# Tuning an antibody interface against a LysR family regulator

The starting design is an antibody Fv modelled against a LysR family transcriptional regulator from Enterobacteriaceae. It sits across the end of a target helix and the loop and strand that follow, with the heavy chain covering the helix end and both chains reaching the loop and strand.

Target sequence, which may be one domain of the protein: AQQNILALLHTFETAALHMSFTKAATTLSLTQGAVSQRMRSLESMLGFRLFIRMTRKLQLTDEGERLLSVLAFSLKRISDE

Starting design: VH: QVQLVQSGAEVKKPGSSVKVSCKASGGSIDSFSVSWVRQAPGQGLEWMGDIAPIFGMTNYAQKFQGRVIITADESSNTAYMELNSLKSEDTAVYYCAKNLLDDSDDDYDSGLVGFGIWGQGTMVTVSS VL: DIVLTQTPLSLPVSLGDQASISCRSSQSLLLSDGNNYLHWYLQKPGQSPKLLIYKASNRLSGVPDRFSGSGSGTDFTLKISRVEAEDLGVYFCSQDVTGLYYTFGAGTKLELK

The two are predicted to dock like this:
Amino acid sequence: AQQNILALLHTFETAALHMSFTKAATTLSLTQGAVSQRMRSLESMLGFRLFIRMTRKLQLTDEGERLLSVLAFSLKRISDE
Amino acid sequence: QVQLVQSGAEVKKPGSSVKVSCKASGGSIDSFSVSWVRQAPGQGLEWMGDIAPIFGMTNYAQKFQGRVIITADESSNTAYMELNSLKSEDTAVYYCAKNLLDDSDDDYDSGLVGFGIWGQGTMVTVSS
Amino acid sequence: DIVLTQTPLSLPVSLGDQASISCRSSQSLLLSDGNNYLHWYLQKPGQSPKLLIYKASNRLSGVPDRFSGSGSGTDFTLKISRVEAEDLGVYFCSQDVTGLYYTFGAGTKLELK
Repeated sequence: AQQNILALLHTFETAALHMSFTKAATTLSLTQGAVSQRMRSLESMLGFRLFIRMTRKLQLTDEGERLLSVLAFSLKRISDE
Repeated sequence: QVQLVQSGAEVKKPGSSVKVSCKASGGSIDSFSVSWVRQAPGQGLEWMGDIAPIFGMTNYAQKFQGRVIITADESSNTAYMELNSLKSEDTAVYYCAKNLLDDSDDDYDSGLVGFGIWGQGTMVTVSS
Repeated sequence: DIVLTQTPLSLPVSLGDQASISCRSSQSLLLSDGNNYLHWYLQKPGQSPKLLIYKASNRLSGVPDRFSGSGSGTDFTLKISRVEAEDLGVYFCSQDVTGLYYTFGAGTKLELK
């Protein structure tokens, strides 16, 4: 299904800010499973991994860190408008 | 349900270029990345690069950097791979492929699980 | 580059035999998430490769349970408990541990004696 790419990118930014899918889900009023599904969809669109998901810890990949840096600037500009 | 259908076989001379198409059906090409993998006769598989069409972003294997151009056209739901300056060693079957998402509900974090959907392949023969 | 070495390159069998195929990686494929990023494909004559096993040991939906994958780090094995005619072809291992590029083994041809 076609996704609103801005919603997917916002979900990614929120998850990366908290380094927790559970906290991102709470912030976005979604289930943790919905956040996880959005991140899998975004990774499928990109063709690379954004997170490394450990038992107790979420970690960004190098590509995830790069995307986050770009988004922090770009989404702030869109949100201010 | 996504299917990938490629253009037909081609015979090319050394020094020329080839452009192979990969048309998606059953889903929008903007929803996934498309990789290109080739296989010389009797040999193994070699990843060439990919495109994320929604972003227009490409990633190329170092071996093909400078000779390969991967593009996508959203309106025709088609990805393309162009290989320039062809040599006889470029004779191969060229495949387009899509990563598959792991459908598990486990707490496993990455959903990408390798190439689960492949085009039928396009034979490109480079000969004098 | 991460080199994958498959053995044997040719594996003659009779139908009903057990078959075992090895893939050895020049670098560990085990990532900090606890997963081994090694995958197995079957390519039948005249066909595209088909994914069978992902992340070393997980069968893709629809793959018969006579196929099993095992191993960790650098040493991996694909086992077929009872070879059927539809299993004949070339088996490839592949890796994507970095998430940015892929390499493949040279293949193991499973063929009738």

Binder residues carry the prefix H: for the heavy chain or L: for the light chain, and target residues have no prefix. Numbering is sequential along each chain and follows no antibody scheme.

In CDR-H2, H:A52, H:I54, H:F55 and H:M57 cover a nonpolar patch formed by I5, L46 and F48. Nearby, H:S33 makes a backbone-to-backbone hydrogen bond with S44. CDR-H3 stretches from R40 to R53 and lays H:L112 against E43, G47 and F48. The light chain holds R49 through a salt bridge from L:D96 and packing from L:Y37, and also meets I52 and E63.

All structures and outcomes here come from computer prediction, with no experiment behind them. Each round tests one swap against the baseline, the best design up to that point.

## The nonpolar patch and its border

Round 1 makes the swap L:L100G in CDR-L3, and predicted affinity falls sharply. The leucine rests against E63, whereas the glycine variant cannot be placed on the target with confidence. Glycine removes the side chain and frees the backbone, so the loss may reflect both missing packing and a looser loop. The leucine stays.

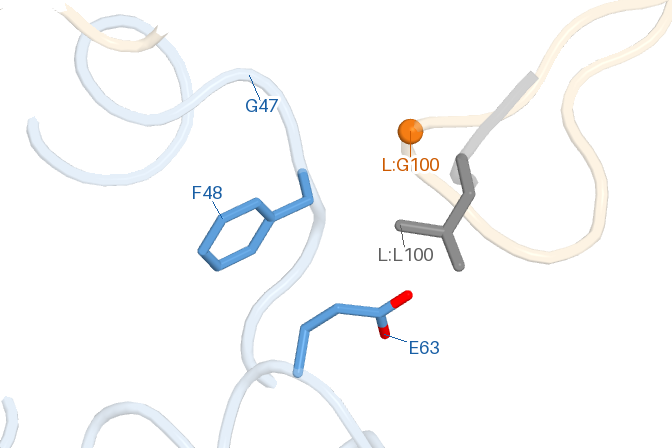
L:L100G beside G47, F48 and E63, with the old side chain in gray, the new residue in orange and target residues in blue. These views use one predicted model apiece and draw its polar contacts as dashes; a bond that most other predictions lack is treated as absent in the text.

Round 2 tries H:A52G in CDR-H2, which ranks far worse. The alanine packs against L46, and without its methyl group no reliable binding arrangement emerges. Even a very small side chain can matter, perhaps here by filling a tight space or by steadying the backbone of CDR-H2. The baseline is unchanged.

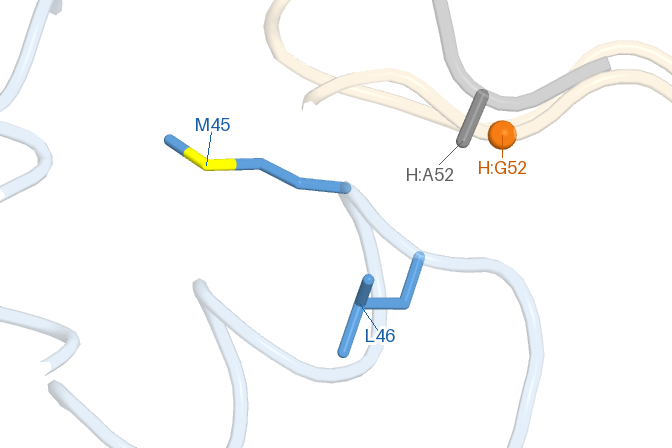
H:A52G overlaid on the baseline pose, with M45 and L46.

## The strand from I52 to M54

In round 3, H:Y108L in CDR-H3 is predicted to improve binding. The tyrosine residue has a backbone hydrogen bond to R53, while the leucine only grazes that arginine. Elsewhere, L:S32 comes to rest on M54. Since the direct contact lessens, the benefit may be indirect, with a smaller side chain letting the loops settle differently along the strand. H:Y108L enters the baseline.

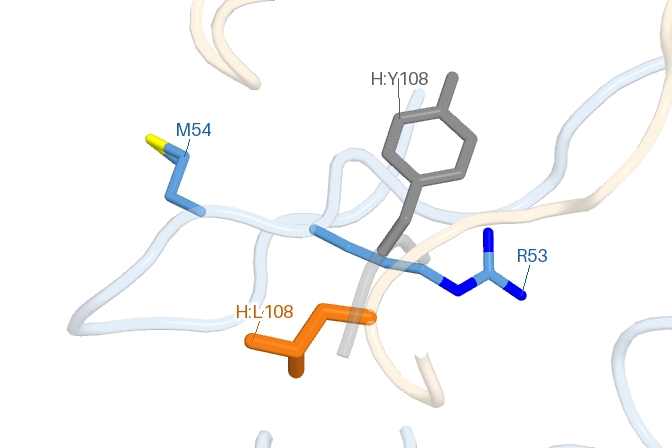
H:Y108L next to R53 and M54.

Round 4 tests L:S32G in CDR-L1, and the ranking hardly moves. Serine's packing on M54 gives way to faint contact with I52 and M54, and a backbone hydrogen bond from L:V97 to R49 disappears. These contacts seem either to contribute little in this design or to be offset by something less visible. The swap is not taken up in this round.

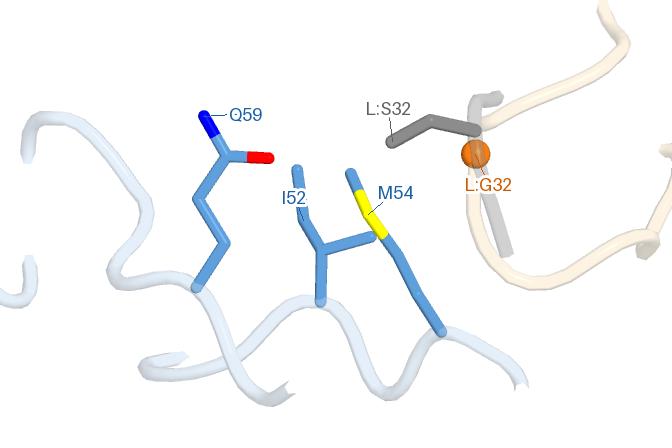
L:S32G with I52, M54 and Q59.

Round 5 changes the next residue with L:D33V, leaving predicted affinity about level. The aspartate lies against I52, but the valine only brushes R53 and T55, and H:L101 loses its packing on S44. A nonpolar side chain might be expected to suit I52, yet this one does not settle against it. The baseline keeps its aspartate.

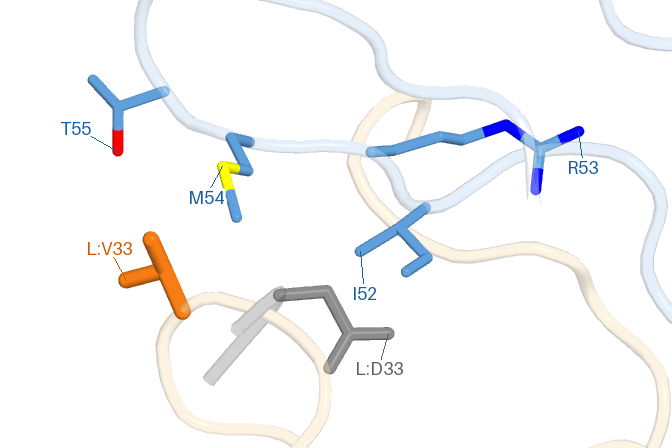
L:D33V alongside I52, R53, M54 and T55.

## Around F48

Round 6 introduces L:G99N in CDR-L3, giving a better predicted binder. Glycine makes only glancing contact with G47, F48 and R49. Asparagine packs against R49 and E63 and forms hydrogen bonds to both the R49 backbone and E63. Its amide can donate and accept hydrogen bonds, which probably suits a site where main chain lies close to an acidic residue. The swap is carried forward with H:Y108L.

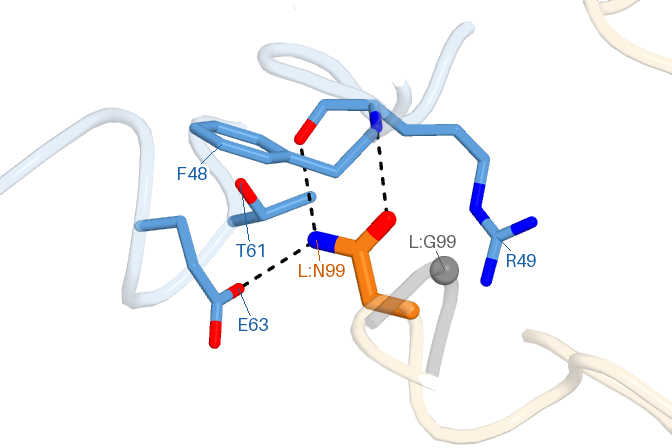
L:G99N among F48, R49, T61 and E63.

Round 7 returns to CDR-H2 with H:A52E, which is predicted to impair binding severely. Alanine's contact with L46 is replaced by a complex too uncertain to interpret. Glutamate likely brings too much bulk and charge to a nonpolar spot. Taken with the glycine result, this suggests a narrow preference for a small hydrophobic side chain, and alanine remains.

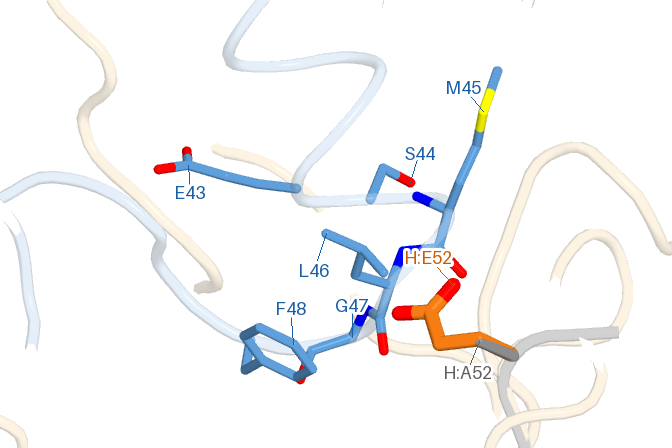
H:A52E superimposed on the baseline pose, with the target stretch from E43 to F48.

## The loops facing R53 and M54

Round 8 applies L:S32G to the current baseline, and the variant outperforms it in silico. Serine again gives up its packing on M54, and glycine skims the stretch from I52 to T55. H:L112 also loses contact with S44, as does L:L100 with E63, so the contacts do not explain the gain.

The baselines of rounds 4 and 8 differ only by L:G99N. The value of this glycine may therefore depend on CDR-L3, although variation between predictions could also play a part. L:S32G is now kept.

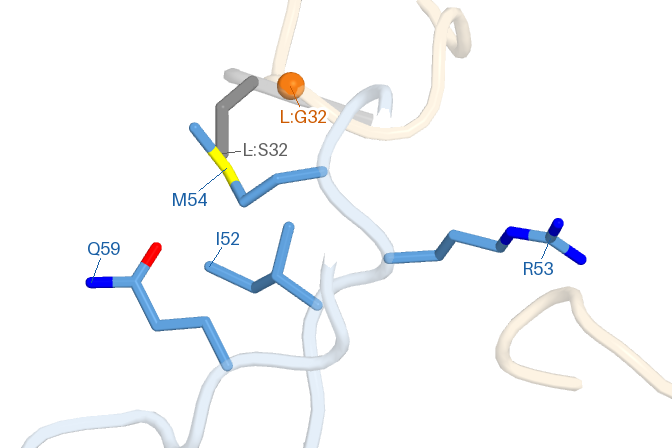
L:S32G with I52, R53, M54 and Q59.

With H:L108N in round 9, predicted binding is essentially unchanged. In this baseline the CDR-H3 leucine packs against R53, while asparagine makes only marginal contact with Q32 and R53. A polar residue of similar size does about as well, which suggests that the gain in round 3 owes more to removing tyrosine than to leucine's hydrophobicity. Leucine is retained.

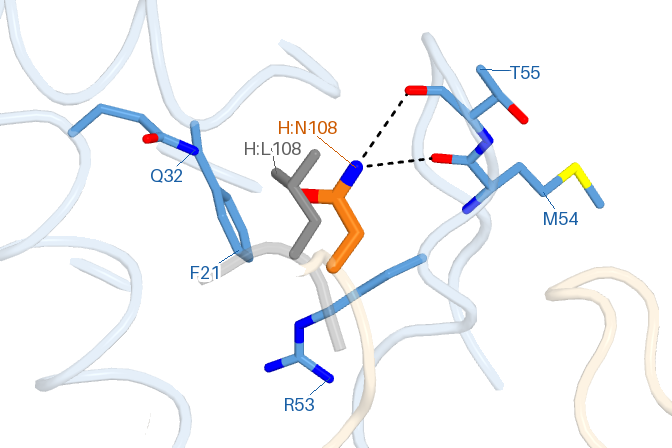
H:L108N near F21, Q32, R53, M54 and T55.

## The helix end at S44

Round 10 places H:S33I in CDR-H1, and the result is a much poorer predicted binder. Serine bonds to S44 backbone to backbone, and the isoleucine variant has no dependable placement. Isoleucine has the same backbone groups, but such a bond requires the chains to approach closely. Its bulky, branched side chain plausibly obstructs that approach, and serine stays.

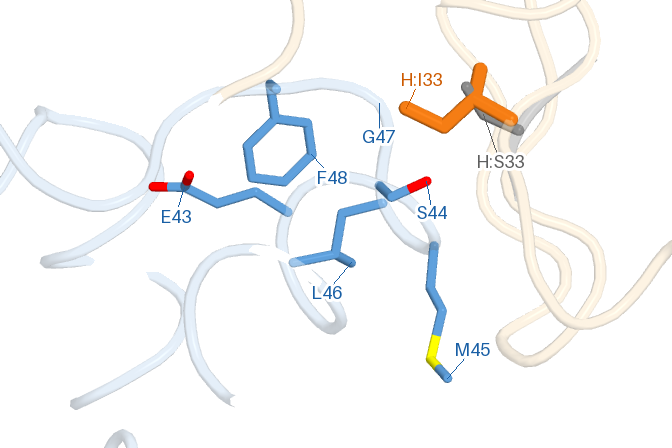
H:S33I laid over the baseline pose, with target residues E43 through F48.

## The light chain around R49

Round 11 swaps a CDR-L3 residue, L:V97Q, and ranks about level with the baseline. Valine and glutamine both make a backbone hydrogen bond to R49, and the variant adds packing between H:M57 and L46 without evident benefit. A contact made through the backbone can survive a considerable change of side chain, as it does here. Valine is kept.

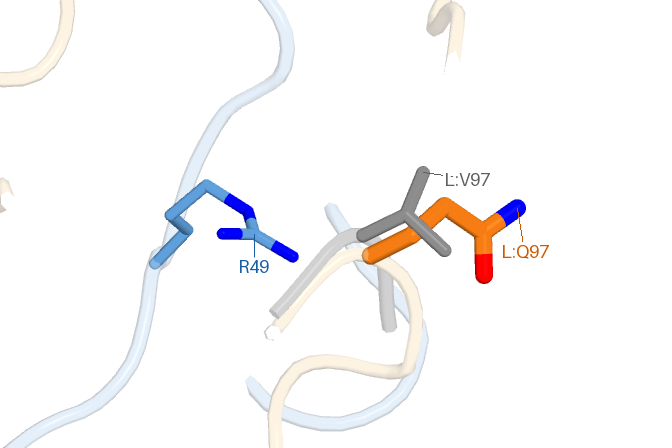
L:V97Q beside R49.

In round 12, L:Y37T in CDR-L1 has little effect on predicted affinity. The tyrosine lies against R49, which the shorter threonine scarcely reaches. However, L:L31 now packs against the same arginine and may compensate for the missing ring. The baseline retains tyrosine.

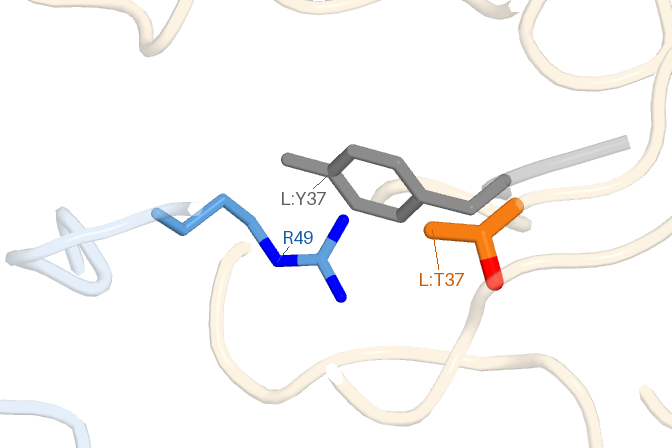
L:Y37T and the target's R49.

## The loop from G47 to R49

Round 13 tests H:N99Y at the base of CDR-H3, and predicted binding holds steady. This heavy-chain asparagine, distinct from L:N99, is only just in contact with G47, whereas tyrosine packs against it. The added contact brings no net advantage, possibly because fitting a large ring has a cost of its own. The swap is set aside.

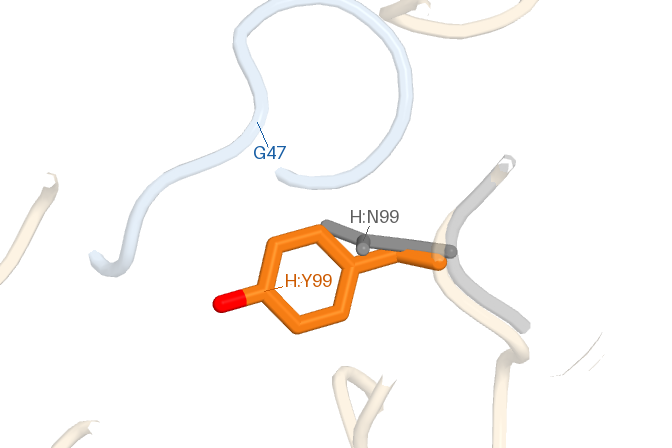
H:N99Y next to G47.

Round 14 puts L:V97D into CDR-L3, and the design underperforms badly in silico. Valine supports a backbone hydrogen bond to R49, but with aspartate the position of the whole Fv becomes uncertain. An acid near an arginine might look attractive, yet L:D96 already supplies that partner. Since neutral glutamine is tolerated, the likely difficulty is a second negative charge directly beside the first, or its effect on the loop's shape. Valine again stays.

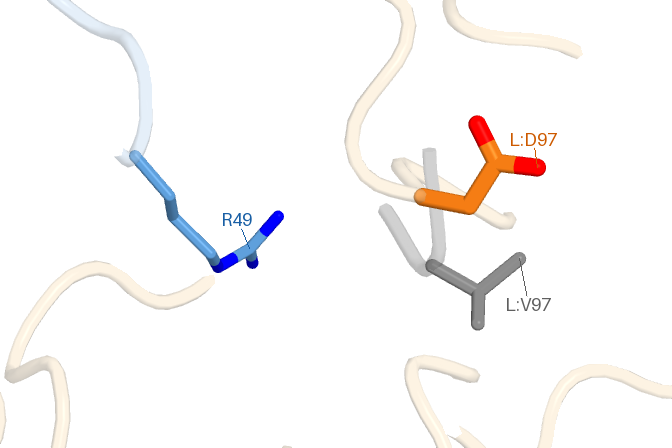
L:V97D shown with R49.

## CDR-H3 along the helix and loop

Round 15 makes the swap H:S104F in CDR-H3, and predicted affinity drops steeply. Serine lightly touches R40, while phenylalanine finds no consistent partner. The Fv shifts on the target, losing the packing of H:I54 on I5, H:S110 on R49 and H:L112 on E43. A residue with little direct contact can still matter, in this case perhaps because a large aromatic group reshapes the loop. The baseline stands.

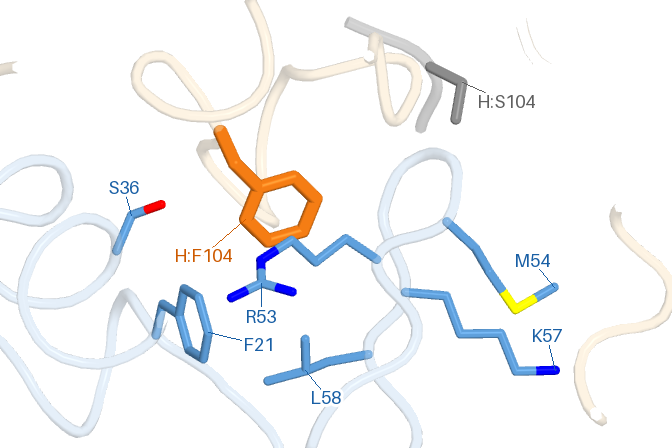
H:S104F with the baseline overlaid on the variant's pose, showing F21, S36, R53, M54, K57 and L58.

Round 16 tries H:N99D, which ranks far below the baseline. Asparagine sits at the edge of contact with G47, and the aspartate variant yields no trustworthy complex. The two side chains are nearly the same shape, so charge is the probable cause. A carboxylate is costly to shield from water unless it finds a suitable partner. The swap is discarded.

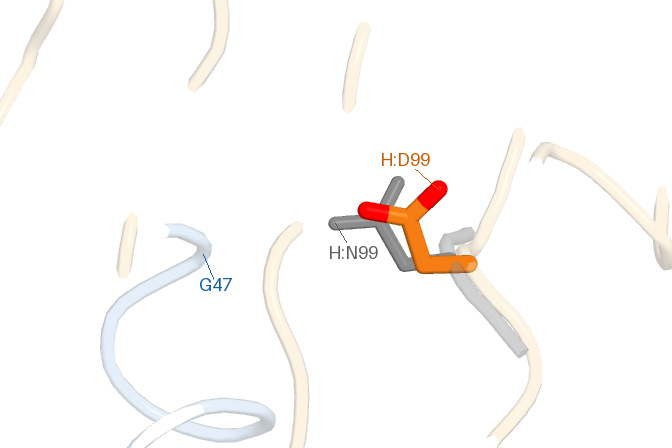
H:N99D placed on the baseline pose beside G47.

Round 17 tries H:N99L, and predicted affinity rises. Leucine turns asparagine's slight touch on G47 into packing, and L:L31 gains a contact with I52. Because G47 has no side chain, a nonpolar group can lie close against its backbone. The variants at this position suggest a sheltered space that suits a medium-sized hydrophobic residue, accepts a ring without benefit and disfavors negative charge. H:N99L joins the baseline.

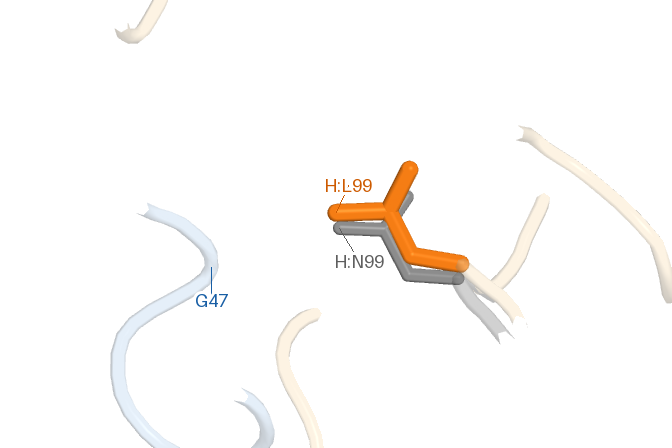
H:N99L next to G47.

In round 18, H:L112E in CDR-H3 is predicted to impair binding greatly. The leucine spans E43, S44, G47 and F48, where the helix runs into the loop, and with glutamate the model settles on no convincing arrangement. The swap probably both removes central hydrophobic packing and brings a negative charge close to E43. Leucine stays.

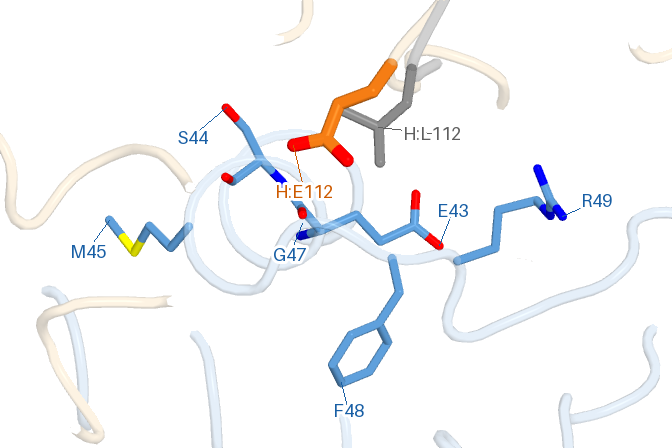
H:L112E overlaid on the baseline pose, with E43, S44, M45, G47, F48 and R49.

## The whole interface

The best design of the series is the one from round 17, which combines H:N99L, H:Y108L, L:S32G and L:G99N. It ranks far better than the starting design, and its interface is predicted with confidence.

Final design: VH: QVQLVQSGAEVKKPGSSVKVSCKASGGSIDSFSVSWVRQAPGQGLEWMGDIAPIFGMTNYAQKFQGRVIITADESSNTAYMELNSLKSEDTAVYYCAKLLLDDSDDDLDSGLVGFGIWGQGTMVTVSS VL: DIVLTQTPLSLPVSLGDQASISCRSSQSLLLGDGNNYLHWYLQKPGQSPKLLIYKASNRLSGVPDRFSGSGSGTDFTLKISRVEAEDLGVYFCSQDVTNLYYTFGAGTKLELK

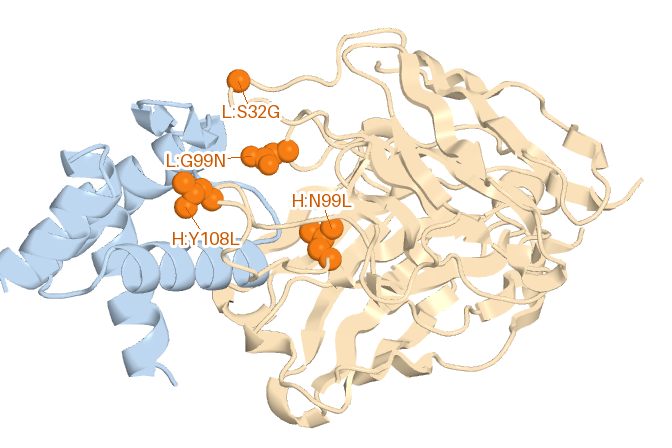
The whole final complex, with the target in pale blue, the binder in pale orange and the side chains that differ from the start as orange spheres.

The predictions favor a close, largely nonpolar fit over the helix end and the start of the loop. H:I54 and H:F55 together cover I5, L9, L42, M45 and L46, and H:M57 meets F48, although no round varies these binder residues. Among the tested positions, the preferred side chains are a small alanine at H:52 against L46, a small serine at H:33 where the backbone bonds to S44, and leucines at H:99, H:112 and L:100 around G47 and F48.

Around R49 and E63, the predictions favor well-placed polar groups. L:D96 supplies the salt bridge to R49, an uncharged residue at L:97 keeps a backbone hydrogen bond to it, and asparagine at L:99 links the R49 backbone with E63. The strand from I52 to M54 appears less demanding. L:L31 packs on I52, leucine or asparagine serves at H:108, and glycine is favored at L:32 once L:N99 is present.

The predictions argue against new acidic residues at H:52, H:99, H:112 and L:97, even though the site includes several arginines. They also disfavor bulky replacements for the serines at H:33 and H:104, and glycine at H:52 or L:100, where a side chain packs against the target.